Side-chain changes in a nanobody against an SCP2 domain-containing protein

The target is an SCP2 domain-containing protein from Actinomycetota: MIEDILKQFKSNLTDKNIDLSSIYFEITDIDKTFNLDSCVQINSSIEDGKFLKFKISTENLLLIVKGKKHPEDLLFNEKVKISGDISILAP

The starting nanobody, numbered sequentially rather than by an antibody scheme, is: DVQLVESGGGLVQAGGSLRLSCAASGFTSNYYADYWGRQAPGKGREWVSGINGRTGKTAYASSVKGRFTISRDNAKNTLYLQMNNLKPEDTALYYCVKGAYDGSGYYFLRLAKFYWGQGTQVTVSS

All structures and binding effects here come from computed models of the complex, not from measurements.

Trial 1 makes G103V in CDR3, where the glycine grazes target His70. The ranking hardly moves, and the starting design remains the current lead. Valine also only brushes His70, so its extra carbons apparently find little to cover.

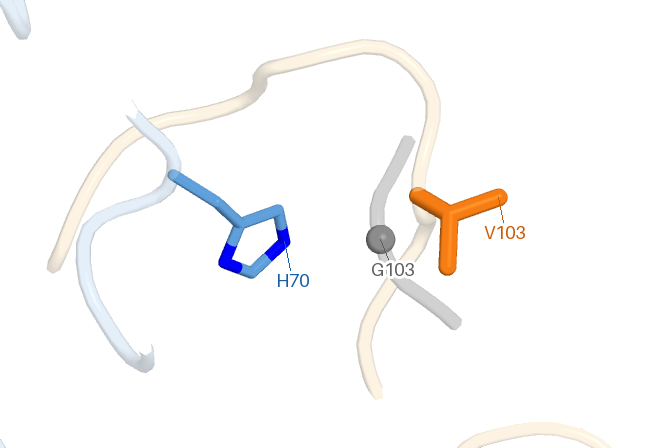
G103V near target His70, with the old side chain gray, the new one orange and target residues blue. Here and below, any dashes link polar atoms that lie close in one sampled model; only those that persist from model to model count as bonds in the text.

Trial 2 combines A33M, A59M and F108T. Both alanines touch target Phe76, Ala59 also meets target Leu75, and Phe108 lies against target Pro71. The variant ranks lower and cannot be placed reliably. The methionines may crowd Phe76, but no change is tested alone.

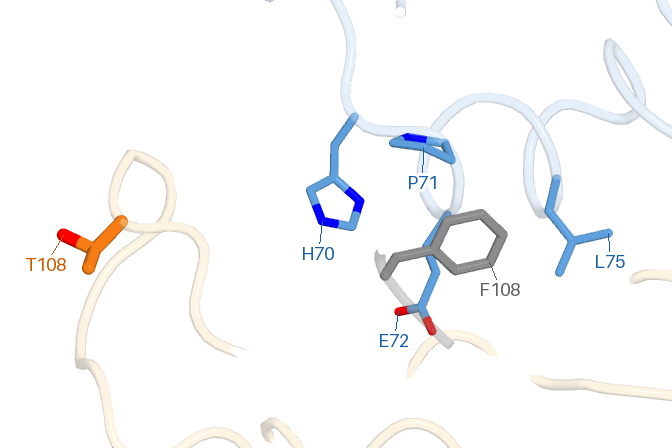
F108T overlaid on the earlier pose, near target His70, Pro71, Glu72 and Leu75.

Trial 3 joins K57Y to A59M and F108L. The binder's Lys57 rests on target Phe76 and hydrogen-bonds to Asn77. These changes are predicted to impair binding. No dependable pose emerges, and the recurrence of A59M makes it a suspect without proving it responsible.

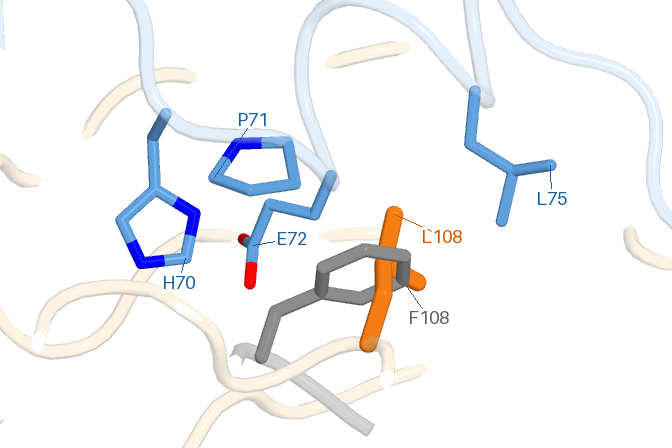
F108L near target His70, Pro71, Glu72 and Leu75.

Trial 4 makes G103N, Y106D and F108V. Of the old residues, Tyr106 reaches most widely, covering target Phe9, Asn12, Leu13, Ile64 and Val65. Predicted binding is about the same. The binder shifts, Asn103 and Asp106 hold no lasting contact, and Val108 meets target Asn12. New packing by binder Phe114 and Trp116 may offset the losses.

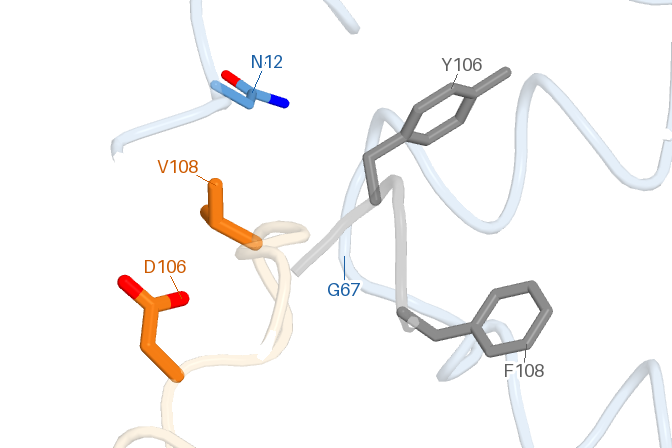
Y106D and F108V near target Asn12 and Gly67, with the old binder overlaid on the new pose.

Trial 5 tests R110K, at an arginine with no stable target contact. The design ranks level with the current lead. Lysine keeps the charge and is equally unengaged.

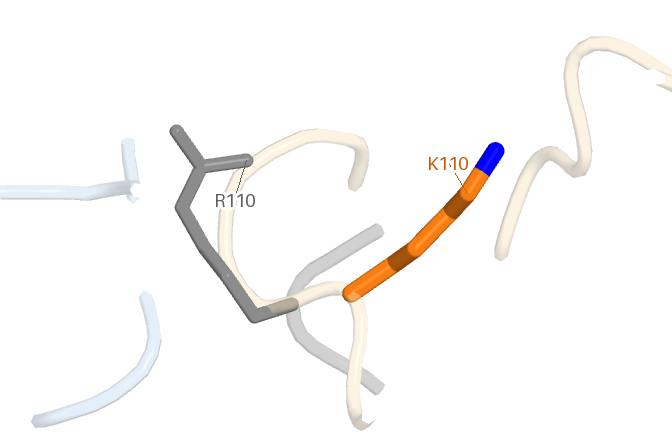
R110K, with the old binder overlaid on the new pose and no target residue close enough to draw.

Trial 6 brings G50T, T58Y and Y101R. Gly50 and Thr58 skim target Phe76, while Tyr101 leans on target His70. The modelled interaction gets weaker and the pose is uncertain. Added bulk near Phe76 is again a possible cause.

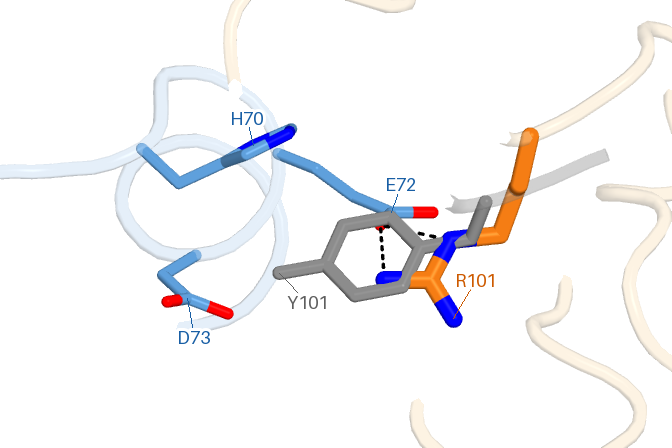
Y101R near target His70, Glu72 and Asp73.

Trial 7 makes L109R, replacing a leucine that touches target Leu89. Expected affinity is essentially unchanged. In a shifted pose, the arginine's backbone hydrogen-bonds to target Thr14, and binder Phe108 reaches target Phe9 and Leu13, perhaps compensating for the lost leucine.

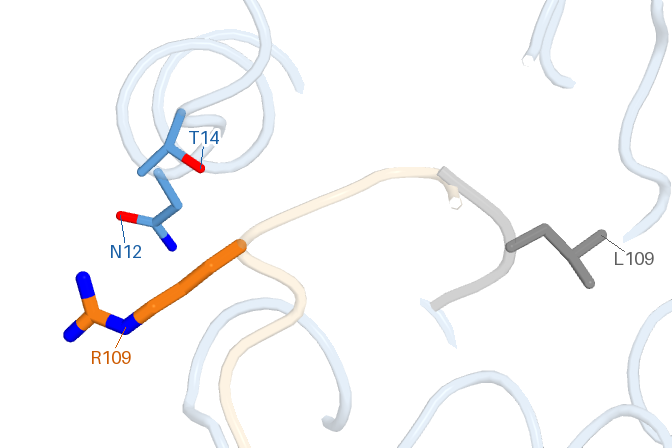
L109R near target Asn12 and Thr14, with the old binder overlaid on the new pose.

Trial 8 tests N52Y in CDR2, where the asparagine sits against target Phe76. The variant is predicted to bind more weakly. Without a trustworthy pose the cause is unclear, though the ring may simply be too large.

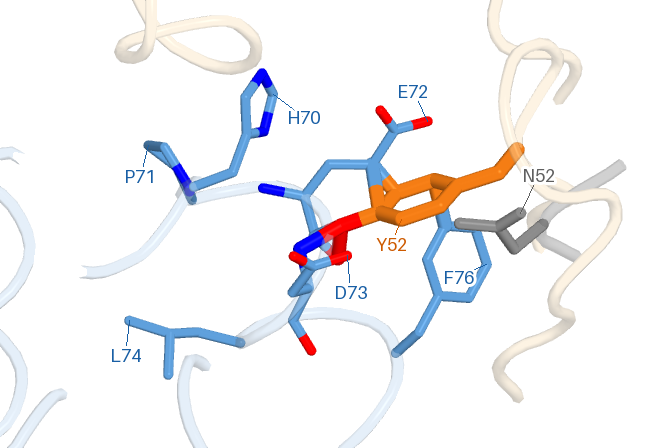
N52Y beside target His70 through Leu74 and Phe76.

Trial 9 combines L109F, R110P and F114Q in CDR3. Leu109 touches target Leu89, Arg110 has no regular partner, and Phe114 touches target Ala90. This design ranks far higher and becomes the current lead. Phe109 nestles among target Phe9, Leu13, Ile18, Ile23, Leu36, Phe54 and Leu89, a hydrophobic pocket well suited to a nonpolar ring. Pro110 meets target Phe54 and Pro71 and may stiffen the loop. Gln114 keeps the Ala90 contact and hydrogen-bonds to the backbone of target Ile86. Filling the pocket probably matters, but the gain belongs to all three together.

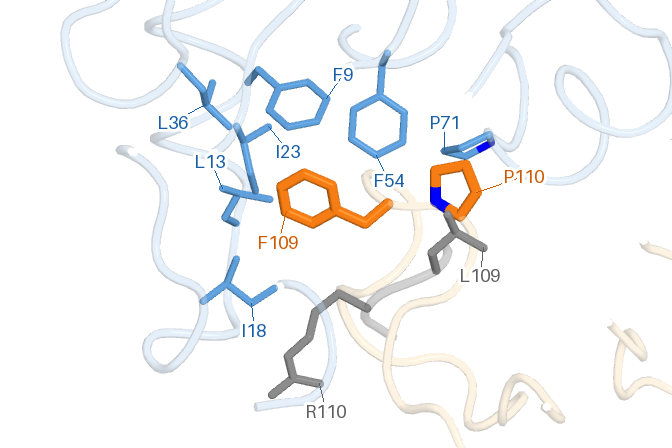
L109F and R110P among target Phe9, Leu13, Ile18, Phe54 and Pro71, with the old binder overlaid on the new pose.

Trial 10 makes T58I, Y106I and F108T. In the current lead, Thr58 grazes target Phe76, Tyr106 has no persistent contact, and Phe108 lies on target Phe9 and Leu13. The modelled interaction holds roughly steady. Ile58 still only grazes, Thr108 retains the ring's partners, and both it and Ile106 reach target Asn12, which may balance the lost bulk.

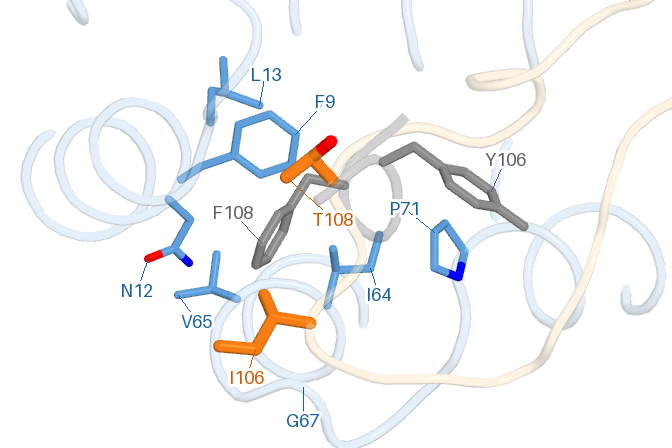
F108T and Y106I near target Phe9, Asn12, Leu13, Ile64 and Val65.

Trial 11, F109Y, adds a hydroxyl to the ring in the target's hydrophobic pocket. The change is expected to reduce affinity. Tyrosine leaves the pocket for target Asp15, probably because burying a hydroxyl without a hydrogen-bond partner is costly.

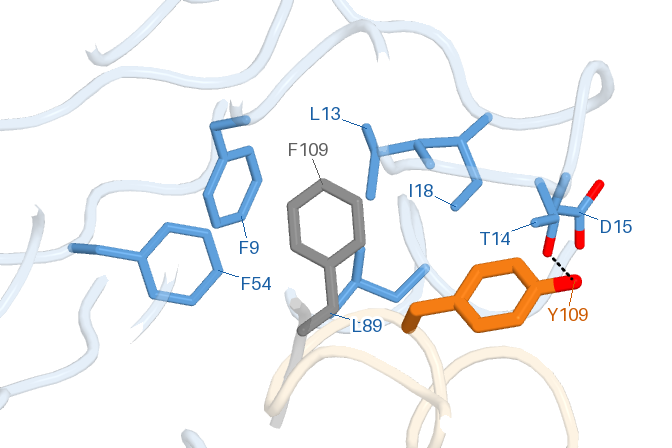
F109Y with target Phe9, Leu13, Asp15, Phe54 and Leu89.

Trial 12, F108W, enlarges the ring lying on target Phe9 and Leu13. The variant is predicted to bind more tightly and becomes the current lead. Tryptophan keeps both contacts, extends to target Asn12, Ile64 and Val65, and hydrogen-bonds to the Asn12 backbone. Its broader face likely covers this mostly nonpolar patch better. Binder Pro110 also gains target Leu75 and Ile82.

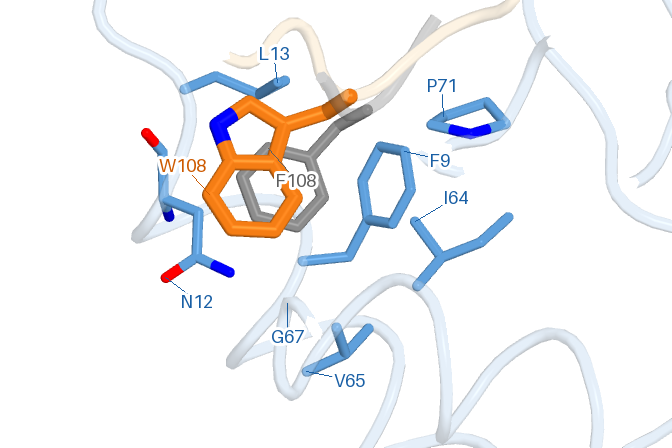
F108W with target Phe9, Asn12, Leu13, Ile64 and Val65.

Trial 13 combines Y32L, Y101A and F109L. Tyr32 has no firm contact, Tyr101 touches target His70, and Phe109 fills the pocket. The design ranks lower. Neither Leu32 nor Ala101 engages the target. Leu109 stays in the pocket but misses target Ile18, Ile23 and Leu36, so incomplete filling plausibly contributes.

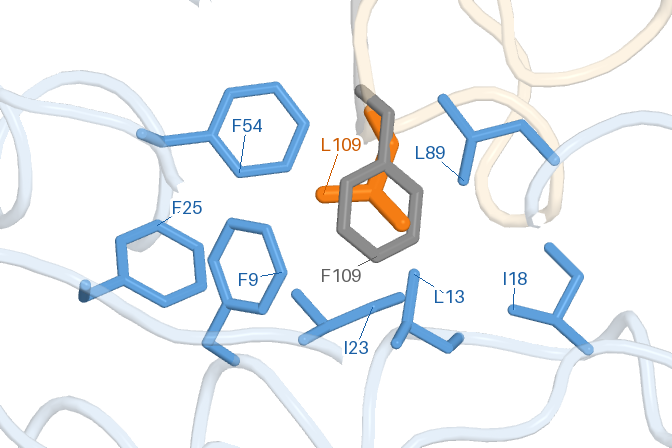
F109L among target Phe9, Leu13, Ile18, Ile23, Phe54 and Leu89.

Trial 14 makes Y101L, W108N and L111A. Tyr101 meets target His70, Trp108 covers the patch around target Phe9, and Leu111 touches target Ile82 while its backbone bonds to Glu72. The modelled interaction gets weaker. Leu101 rests on Glu72 and Ala111 keeps the backbone bond, but Asn108 merely brushes target Pro71. Lost nonpolar packing is the likely cost.

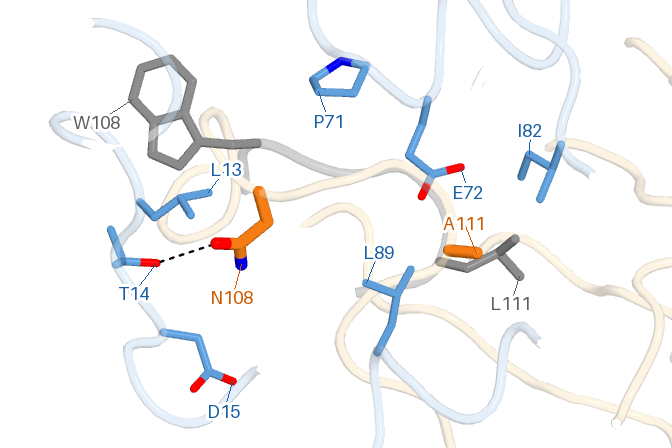
W108N and L111A near target Leu13, Pro71, Glu72 and Ile82.

Trial 15 introduces Y35R, W108H and F109W. Tyr35 hydrogen-bonds to target Glu72 and touches Phe76, while Trp108 and Phe109 occupy the patch and pocket. The set is predicted to impair binding severely, and no reliable pose results. Histidine may cover too little and tryptophan may overfill the pocket, but the effects cannot be separated.

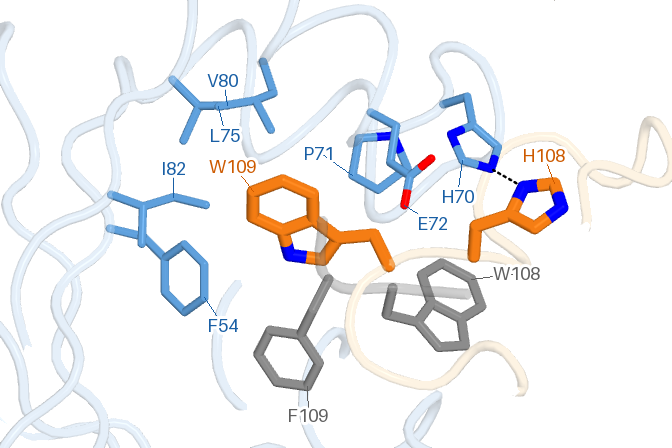
F109W and W108H near target Phe54, Pro71, Leu75 and Ile82.

Trial 16 makes Y32H, F109R and P110K. Tyr32 is unengaged, Phe109 is in the pocket, and Pro110 touches target Phe54, Pro71, Leu75 and Ile82. Affinity is expected to fall. The binder shifts: His32 stays free, Arg109 hydrogen-bonds to target Asn12 and Thr14, and Lys110 only skims the surface. The charged side chains apparently cannot replace the hydrophobic packing.

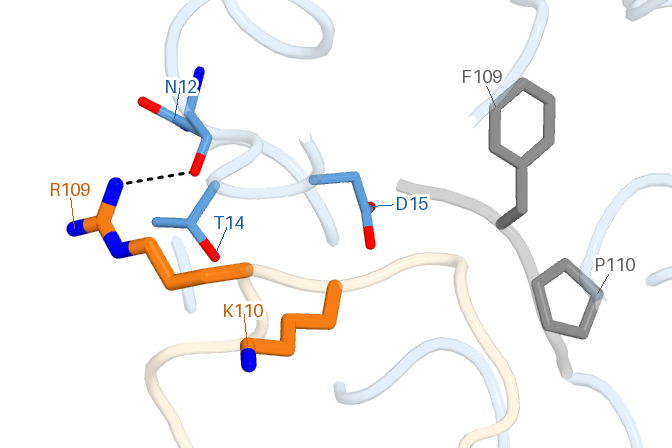
F109R and P110K near target Asn12, Thr14 and Asp15, with the old binder overlaid on the new pose.

Trial 17 combines A33R, Y101M and Y106R. Ala33 touches target Phe76 and Tyr101 touches target His70. Tyr106 now lies on target Gly67 and His70, hydrogen-bonding to the backbones of Ile64 and Lys69. The design ranks higher and becomes the current lead. Arg33 keeps the Phe76 contact and forms a salt bridge with target Glu72, Met101 settles against target Pro71 and Glu72, and Arg106 has no lasting partner. The charge pair may outweigh losses such as binder Tyr35's bond to Glu72, though no change is isolated.

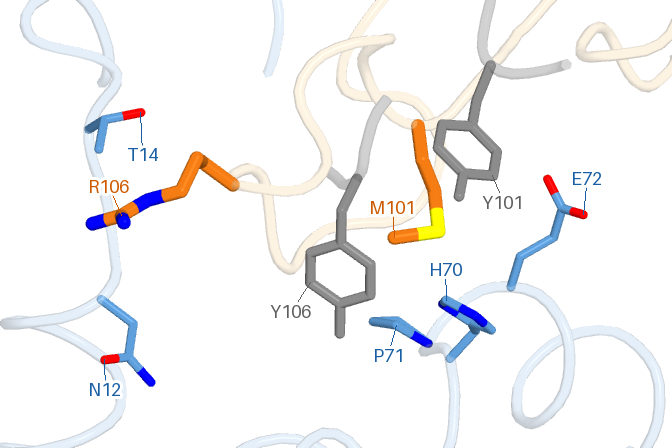
Y106R and Y101M near target Asn12, His70, Pro71 and Glu72, with the old binder overlaid on the new pose.

Trial 18 makes R33K, N52Y and L111A. Arg33 pairs with target Glu72, Asn52 touches target Phe76, and Leu111 now just grazes target Ile86 and Leu89. The variant is predicted to bind far more weakly, with no dependable pose. N52Y was unfavorable alone and probably contributes, leaving lysine's own effect unknown.

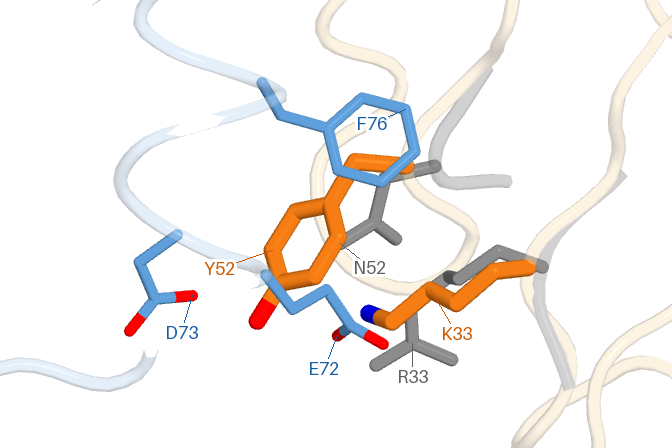
N52Y and R33K overlaid on the earlier pose, near target Glu72, Asp73 and Phe76.

Trial 19 combines R54N, M101Y and P110R. Arg54 has no stable contact, Met101 touches target Pro71 and Glu72, and Pro110 touches target Leu75. The design ranks far lower. Tyr101 returns to target His70, Asn54 and Arg110 are unengaged, and binder Arg33 and Tyr35 lose target Phe76. Removing proline may loosen the loop, although the other changes could share responsibility.

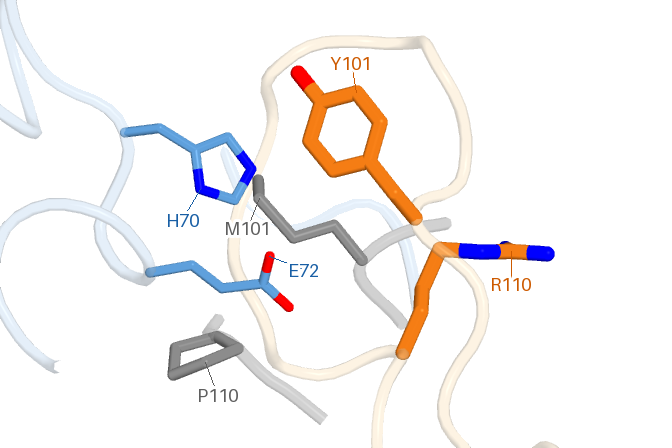
P110R and M101Y near target His70 and Glu72, with the old binder overlaid on the new pose.

The best design overall comes from trial 17 and ranks far above the start, with a confidently predicted interface. It carries A33R, Y101M, Y106R, F108W, L109F, R110P and F114Q: DVQLVESGGGLVQAGGSLRLSCAASGFTSNYYRDYWGRQAPGKGREWVSGINGRTGKTAYASSVKGRFTISRDNAKNTLYLQMNNLKPEDTALYYCVKGAMDGSGRYWFPLAKQYWGQGTQVTVSS

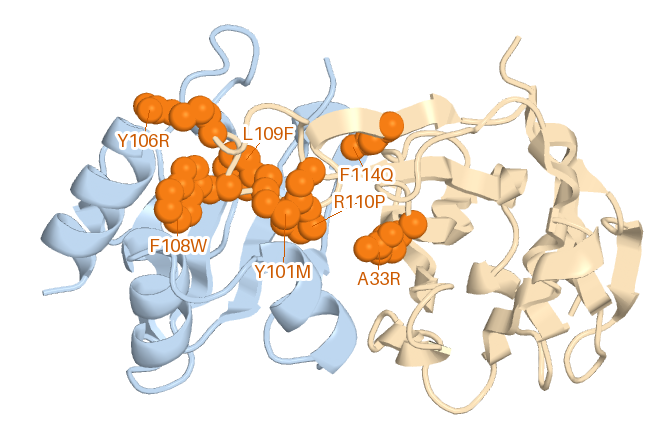
The final complex, with the target pale blue, the binder pale orange and side chains that differ from the start as orange spheres.

Against this target, the predictions favor a hydrophobic CDR3 anchor: phenylalanine at binder position 109 for the pocket lined by target Phe9, Leu13, Ile18, Phe54 and Leu89, and tryptophan at 108 for the patch reaching target Ile64 and Val65. Single changes support both. With evidence only from combinations, they also favor proline at 110, glutamine at 114 bonding to the target Ile86 backbone, and arginine at 33 with methionine at 101 around target Glu72.

Unchanged binder residues complete the modelled interface. Arg45 makes backbone hydrogen bonds at target Asp85 and Ile86, Trp47 and Trp116 cover Ile86, Lys57 bonds to target Asn77, and Lys65 pairs with target Glu78. The predictions argue against tyrosine at binder position 52 or 109. Less certainly, they disfavor trading Phe109 or Pro110 for charged residues, replacing Trp108 with asparagine or histidine, and placing methionine at 59 beside target Phe76.